The target was a DUF4255 domain-containing protein, possibly a single domain of a longer chain. Its binding site combined a set of strands with neighbouring loops, and the design facing it was a helical minibinder of 85 residues.

Target sequence: MKTYYDLIDYIYNYLNGNQSINTVTIGDVMDVDLTKQTIFPLAHINVGSVTFDEYIVTFNITVMAMDIVDESKEDKLSLAKPHLGLDNKQDILNTMLTVVNGLQSSLRRGGLYDANVEIDSPASASLFEDRFENLLTGWSMDLAINMPNSDMGLINSDGSTNCQ

Starting binder: EESIDGARELLRIMKSVVKEFKKGSSDLSEEDLQILKVFYSLLKSMRRQFRRLLRDDDEDDEGIEELLEEMDELLEEIEEILKRQ

In silico complex, binder last:
């Protein structure tokens, strides 16, 4: 019941259901829609590490949300506020920040309560910009996600689990 | 068709990315490594789907075959970069 699988499935489905995200990747598993003109905005899920404590298992997960900067896009925001530049970069940063903040907010409000998943302390996001000739920009969010150590609640007396 | 044009544009971007990483040091940041893994996954998925198109016979094979060769070459370059890490 409390499983790593439920955590990853929730994060994937949240990002895949977000209207601001066209493509979600985790590892090398994805389907590319050959009729799509754009694969971006893209969210990527990376599982970094797992820490085991006596009562808590902590998963360190990174979620990246990014889009392609296009200097030819409408820049009415840029014209009104020239300190924001002459492309869509700030619109991308604002939108991708909303995506990652929405995910962590959903998890904090008990989006995985049935899986007994809790976010450990503040999630943090790092700016991800000016990569690859200024083509990609977005946010990389680090999540530390706690689960109860399941040995006491999910393990039978013979050491097996009750997971289905 | 439209999927071929989209794949060419994406390949152009990925070639630029790989060229930048080949010029850089062997120490890529974690963000750079994750971006490369994203591109690797995208290329593998695109290659798989275009291989299906070739098997379904009445296609424009010449354009797809050229894309597949470019994808294979780019995948090898990305694998080489990732192995140095």
């Amino acid at each position: 019941m409390k499983t790593y699988y439920d955590l990853i499935d929730y994060i994937y489905n949240y990002l895949n259901g977000n209207q601001s995200i066209n493509t979600v990747t985790i590892g090398d598993v994805m389907d590319v829609d050959l009729t799509k003109q754009t694969i971006f905005p893209l969210a990527h899920i990376n599982v970094g590490s797992v820490t085991f404590d006596e009562y808590i298992v902590t998963f360190n997960i990174t979620v990246m949300a990014m889009d392609i900067v296009d200097e030819s896009k409408e820049d009415k925001l840029s014209l009104a506020k020239p300190h924001l530049g002459l492309d869509n970069k700030q619109d991308i940063l604002n939108t991708m920040l909303t995506v990652v903040n929405g995910l962590q907010s959903s998890l904090r409000r008990g989006g995985l309560y049935d899986a007994n998943v809790e976010i450990d302390s503040p999630a943090s996001a790092s700016l991800f910009e000016d990569r690859f000739e200024n083509l990609l920009t977005g946010w990389s969010m680090d999540l530390a996600i706690n689960m109860p150590n399941s040995d006491m609640g999910l393990i039978n007396s013979d050491g097996s689990t009750n997971c289905q | 068709e439209e999927s071929i044009d989209g794949a060419r544009e994406l390949l152009r971007i990925m070639k630029s990315v790989v060229k930048e990483f080949k010029k850089g040091s062997s120490d890529l940041s974690e963000e750079d490594l994750q971006i490369l893994k994203v591109f690797y996954s995208l290329l593998k998925s695109m290659r798989r789907q275009f291989r299906r198109l070739l098997r379904d016979d009445d296609e424009d094979d010449e354009g797809i075959e050229e894309l597949l060769e470019e994808m294979d070459e780019l995948l090898e370059e990305i694998e080489e970069i990732l192995k140095r890490q």

Every structure and every effect described here was computed by prediction, and none was measured.

The first candidate combined S3->Y, in the binder's opening loop, with F50->I, in helix 2. Both old residues rested against target L34, and S3 also hydrogen-bonded to its backbone. Benchmarked against the starting design, the pair ranked about equally for predicted binding and was not kept. Y3 lost the hydrogen bond but lay against target L34 and T35, while I50 made no lasting contact. Gains and losses may have cancelled.

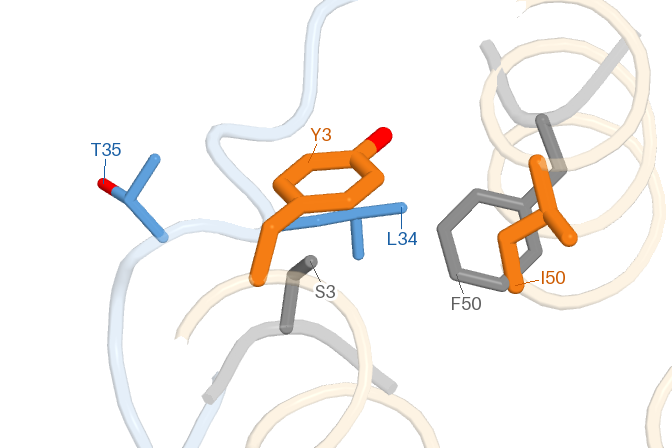
S3->Y and F50->I near target L34 and T35, with old side chains in gray, new ones in orange and target residues in blue. In every panel, a dashed line is a polar contact in that particular model; some don't hold up in repeat predictions, and the text doesn't count them.

Next came I35->Y and S45->Y, both in helix 2. Binder I35 had leaned on target F128, while S45 touched target M30 and V32 and hydrogen-bonded to the V32 backbone. The pair seemed to hurt predicted binding and was dropped. The complex could not be modelled reliably, so crowding by the two rings was only a guess.

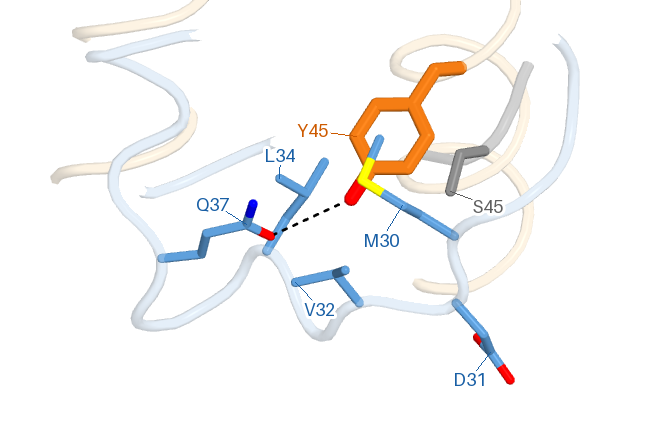
S45->Y beside target M30, V32 and L34.

The third candidate paired S45->Y with Q34->W, replacing a helix 2 glutamine that lay against target N46 and M64. The prediction placed it below the starting design. Again no dependable pose emerged. The shared Y45 was a natural suspect, but it was never tested alone.

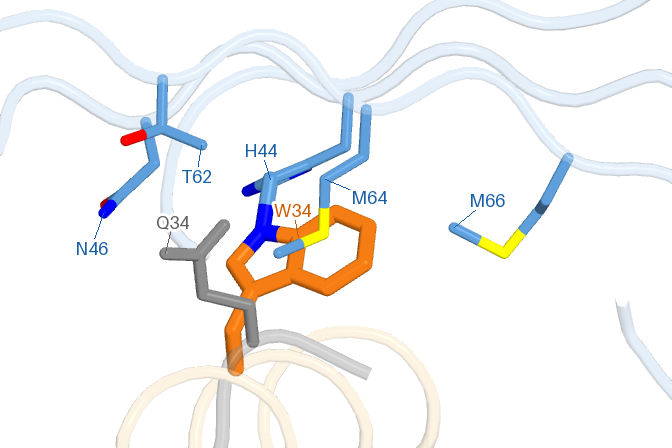
Q34->W among target H44, N46 and M64.

The fourth candidate made V17->S in helix 1, where valine touched target F132, and Q34->G, removing the side chain that met target N46 and M64. These edits left the predicted stability of the complex about unchanged and were not kept. S17 still touched F132 and added a hydrogen bond to target N134, whereas G34 only grazed M64. The glutamine appeared dispensable here, although the new bond may have masked its loss.

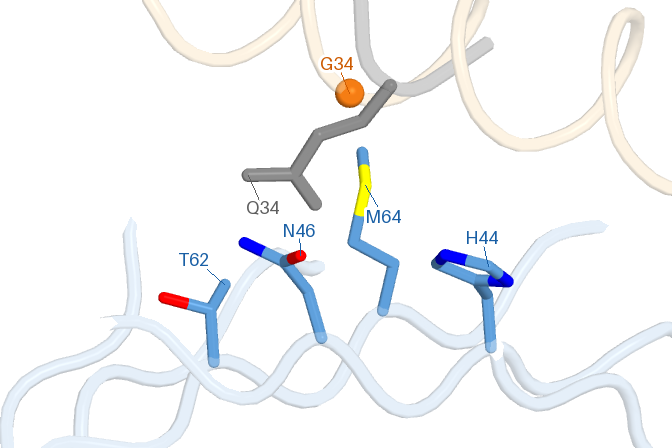
Q34->G near target N46, T62 and M64.

E2->Y and Q34->N followed. Binder E2, in the opening loop, had only brushed target Q37, and Q34 had its contacts with target N46 and M64. The predicted call was worse than the starting design. No trustworthy pose was available to explain why, or to separate the edits.

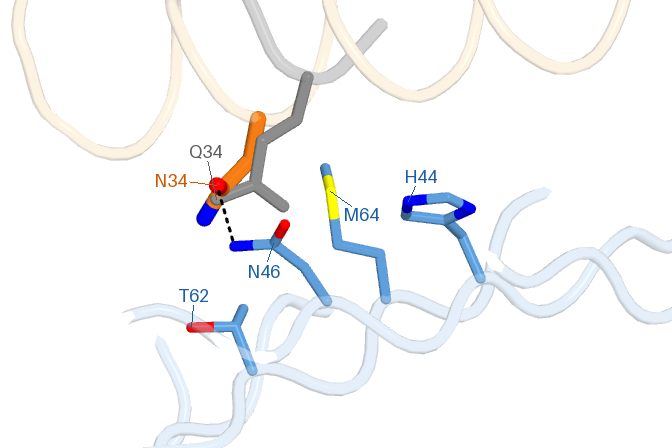
Q34->N near target H44, N46 and M64.

The sixth candidate made S16->A in helix 1 and M46->F in helix 2, where neither old residue had steady contact with the target. Benchmarked against the start, it ranked higher for predicted binding and became the best design so far. A16 settled against target E133, and F46 reached target V32 and I39. Binder G6 and E9 also gained hydrogen bonds to the target loop at Q37 and I39. Alanine favors helices and phenylalanine suits nonpolar neighbours, so either edit could have helped.

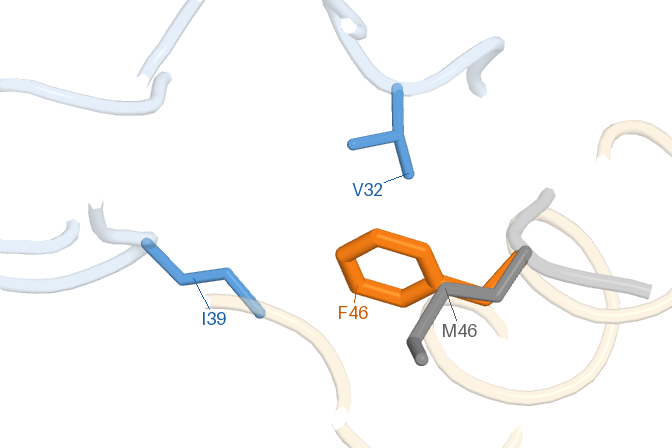
M46->F beside target V32 and I39.

On that background came E2->P, G6->Q, I35->L and L42->F. Binder E2 skimmed the target loop from L34 to Q37, and G6, in helix 1, shared a backbone hydrogen bond with target Q37. In helix 2, I35 touched target M64, F128 and F132, and L42 touched target T25. The set seemed to help predicted binding, and all four edits were carried forward.

P2 made no lasting contact, but Q6 lay along target Q37 and T38 and bonded to the Q37 backbone. L35 met target M66 and F132, and F42 reached target T23, V32, L34 and I39. Binder E20 also gained a salt bridge with target R131. The ring plausibly filled a hydrophobic hollow, though the credit belonged to the group.

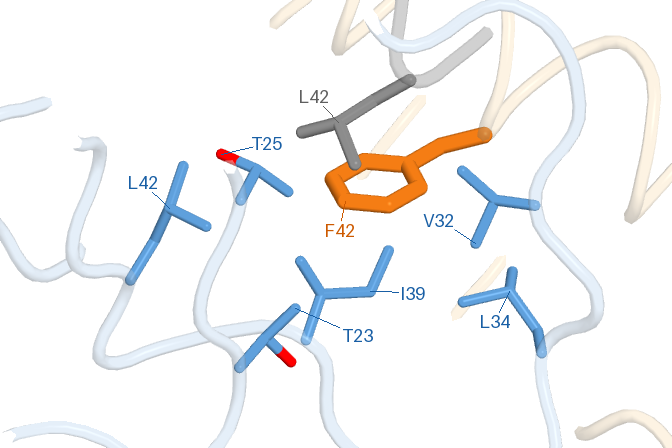
L42->F among target T23, V32, L34 and I39.

The eighth candidate combined V17->I, V38->W, F42->I and R48->M. Binder V17 touched target F132. In helix 2, V38 touched target T25, V29 and H44, F42 sat by target V32, L34 and I39, and R48 had no regular partner. The prediction placed this candidate far below the best design so far.

The binder shifted. I17 kept F132, and W38 hydrogen-bonded to T25 and pressed on target L42, H44 and M66. However, I42 lost its hold on the target, M48 merely grazed target D31, and helix 1 lost contacts with target I39, F40 and I68. Adding bulk at 38 while removing it at 42 may have unseated the helices.

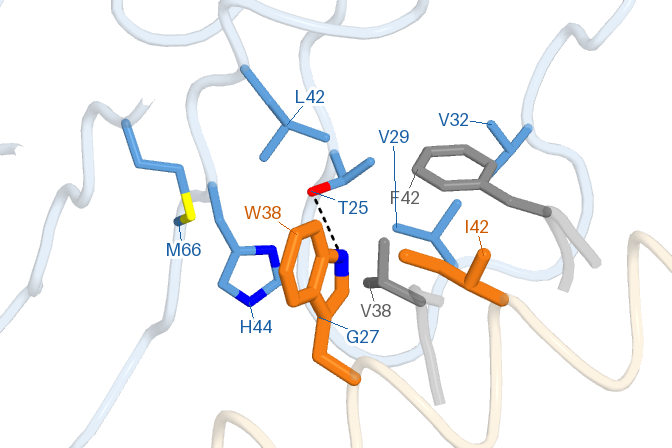
V38->W and F42->I near target T25, V32, L42 and H44.

Next were S41->N and Q49->H, both in helix 2. Binder S41 touched target V29 and hydrogen-bonded to its backbone, while Q49 just brushed target L34. The pair left the modelled complex about as stable as before and was not adopted. N41 traded the V29 contacts for one with target M30, and H49 remained marginal, suggesting some latitude at both positions.

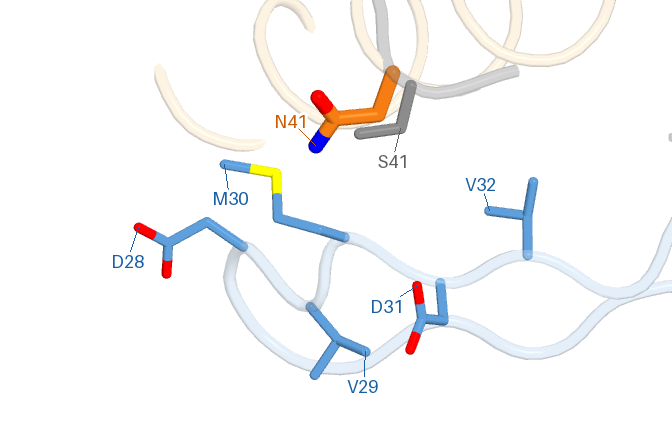
S41->N beside target V29 and M30.

The tenth candidate made E9->Y, A16->M, Q34->R and Q49->R. In helix 1, E9 touched target I68 and A16 touched target F132 and E133. In helix 2, Q34 met target N46 and Q49 skimmed target L34. The predicted call was far worse than the best design so far, and no reliable pose was found. All four replacements were larger, so crowding was possible but could not be traced to any one.

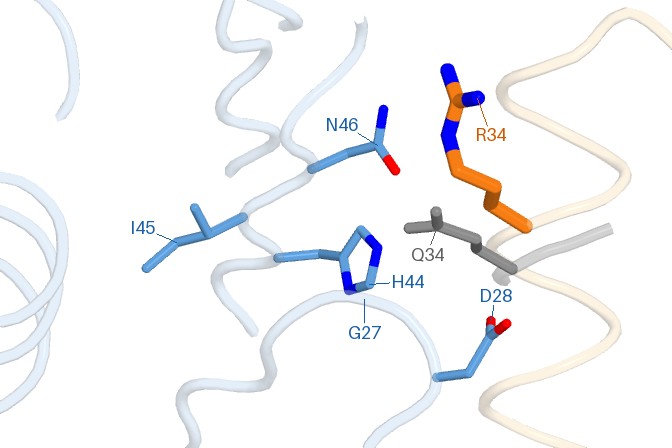
Q34->R near target D28, H44 and N46.

V17->S then returned, this time with D32->Q in helix 2. Binder V17 rested on target F132, and D32 formed a salt bridge with target R131. Benchmarked against the best design so far, the pair ranked far lower for predicted binding and gave no credible pose. Because S17 had been tolerated earlier, losing the aspartate's charge was the likelier cause, although the background and the accompanying edit both differed.

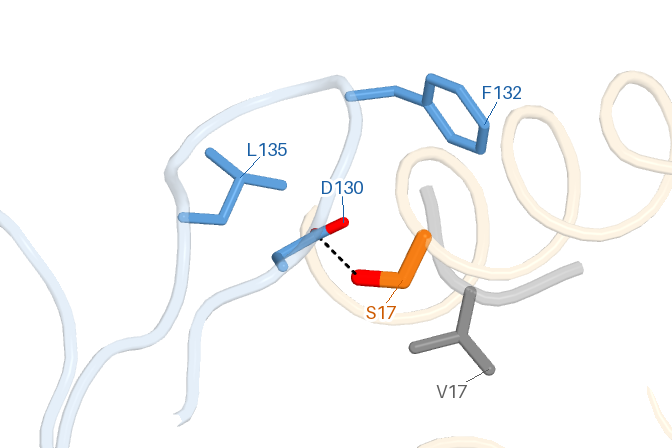
V17->S near target D130, F132 and L135.

The twelfth candidate combined F21->R in helix 1 with E30->Q in helix 2. Binder F21 touched target F132, and E30 had no steady partner. The pair seemed neutral for predicted binding and was not kept. Neither new residue held onto the target, and binder E20 gave up its bonds to target R131 and F132 for one to the E133 backbone. This edge of the interface could apparently rearrange at little cost.

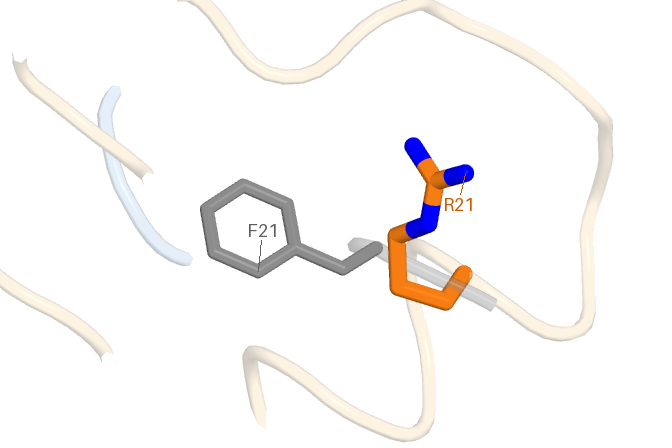
F21->R, with the old binder laid onto the new pose and no target residue close enough to draw.

V38->M and S45->K came next. Binder V38 touched target T25, V29 and H44, while S45 now rested on target L34. The prediction placed the pair above the best design so far, and both edits were carried forward.

M38 spread across target T25, M30, L42 and H44. K45 lay along M30 and hydrogen-bonded to its backbone, and binder Q6 and E9 gained bonds to the target backbone at L34, K36 and F40. Long, flexible side chains may have fitted where the rigid rings of W38 and Y45 had not, though none of these edits was isolated.

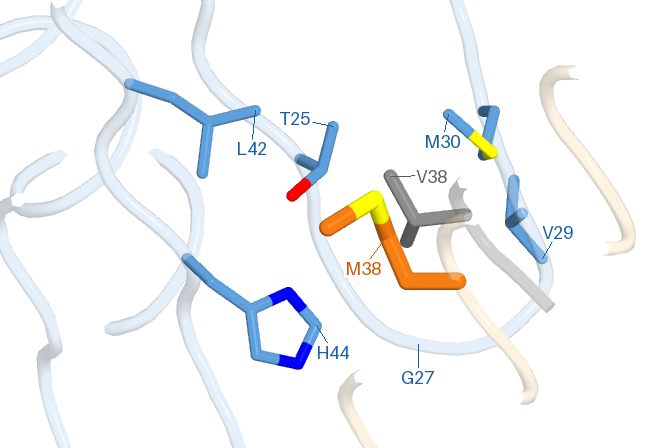
V38->M among target T25, M30, L42 and H44.

The following candidate paired E30->K with Q49->H. Binder E30 still lacked a steady partner, and Q49 now rested on target L34. The edits were predicted to destabilize the complex and were dropped. K30 found no partner and H49 kept L34, so the local contacts did not explain the result. Farther away, binder S3 and Q6 lost bonds to the target loop. Since H49 had been tolerated before, the charge reversal was a possible cause.

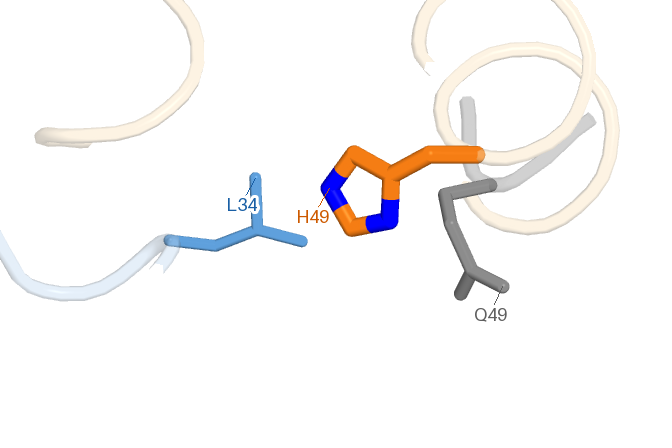
Q49->H beside target L34.

Another candidate combined E9->N, V17->I, K19->E and K45->D. Binder E9 touched target T38, F40 and I68 and bonded to the backbone of target I39 and F40. V17 touched target F132, K19 in helix 1 formed a salt bridge with target E133, and K45 held target M30. The predicted call was far worse than the best design so far.

I17 kept its contact, but N9 made no lasting one and E19 only grazed E133. D45 touched target L34 and sat near the like charge of target D31. Lost hydrogen bonds and acids facing acids probably acted together.

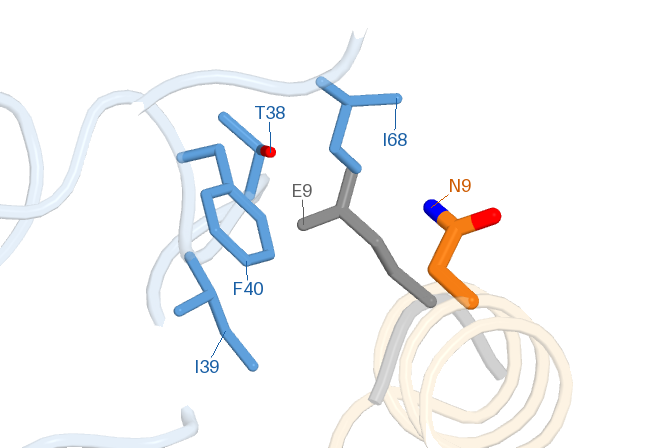
E9->N near target T38, I39, F40 and I68.

The overall best was the thirteenth candidate, carrying E2->P, G6->Q, S16->A, I35->L, V38->M, L42->F, S45->K and M46->F. It ranked far above the start for predicted binding, with a confidently modelled interface.

Final binder: EPSIDQARELLRIMKAVVKEFKKGSSDLSEEDLQLLKMFYSFLKKFRRQFRRLLRDDDEDDEGIEELLEEMDELLEEIEEILKRQ

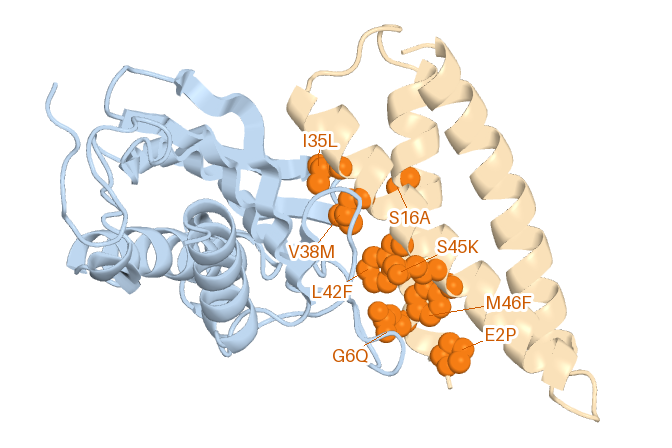
The final complex, with the target in pale blue, the binder in pale orange and side chains that differ from the start as orange spheres.

The predictions favored a nonpolar centre on helix 2: leucine at binder position 35 against target M64, M66, F128 and F132, flexible methionine at 38 over target L42 and H44, and phenylalanines at 42 and 46 against the target loop around L34. On helix 1, they favored I13 against target F40, I68, L135 and L136, with a small alanine at 16 beside target F132.

Around that centre, they favored polar side chains able to bond to the target's loop backbone, namely binder Q6, E9 and K45. They also favored matched charges, with binder D32 and E20 facing target R131 and binder K19 facing target E133. Binder positions 21, 41 and 49 appeared more forgiving.

The edits to avoid, all inferred from combinations, were rings at binder positions 35, 38 or 45, shrinking F42, replacing E9, neutralizing D32, and placing acids at 19 or 45 beside the target's own.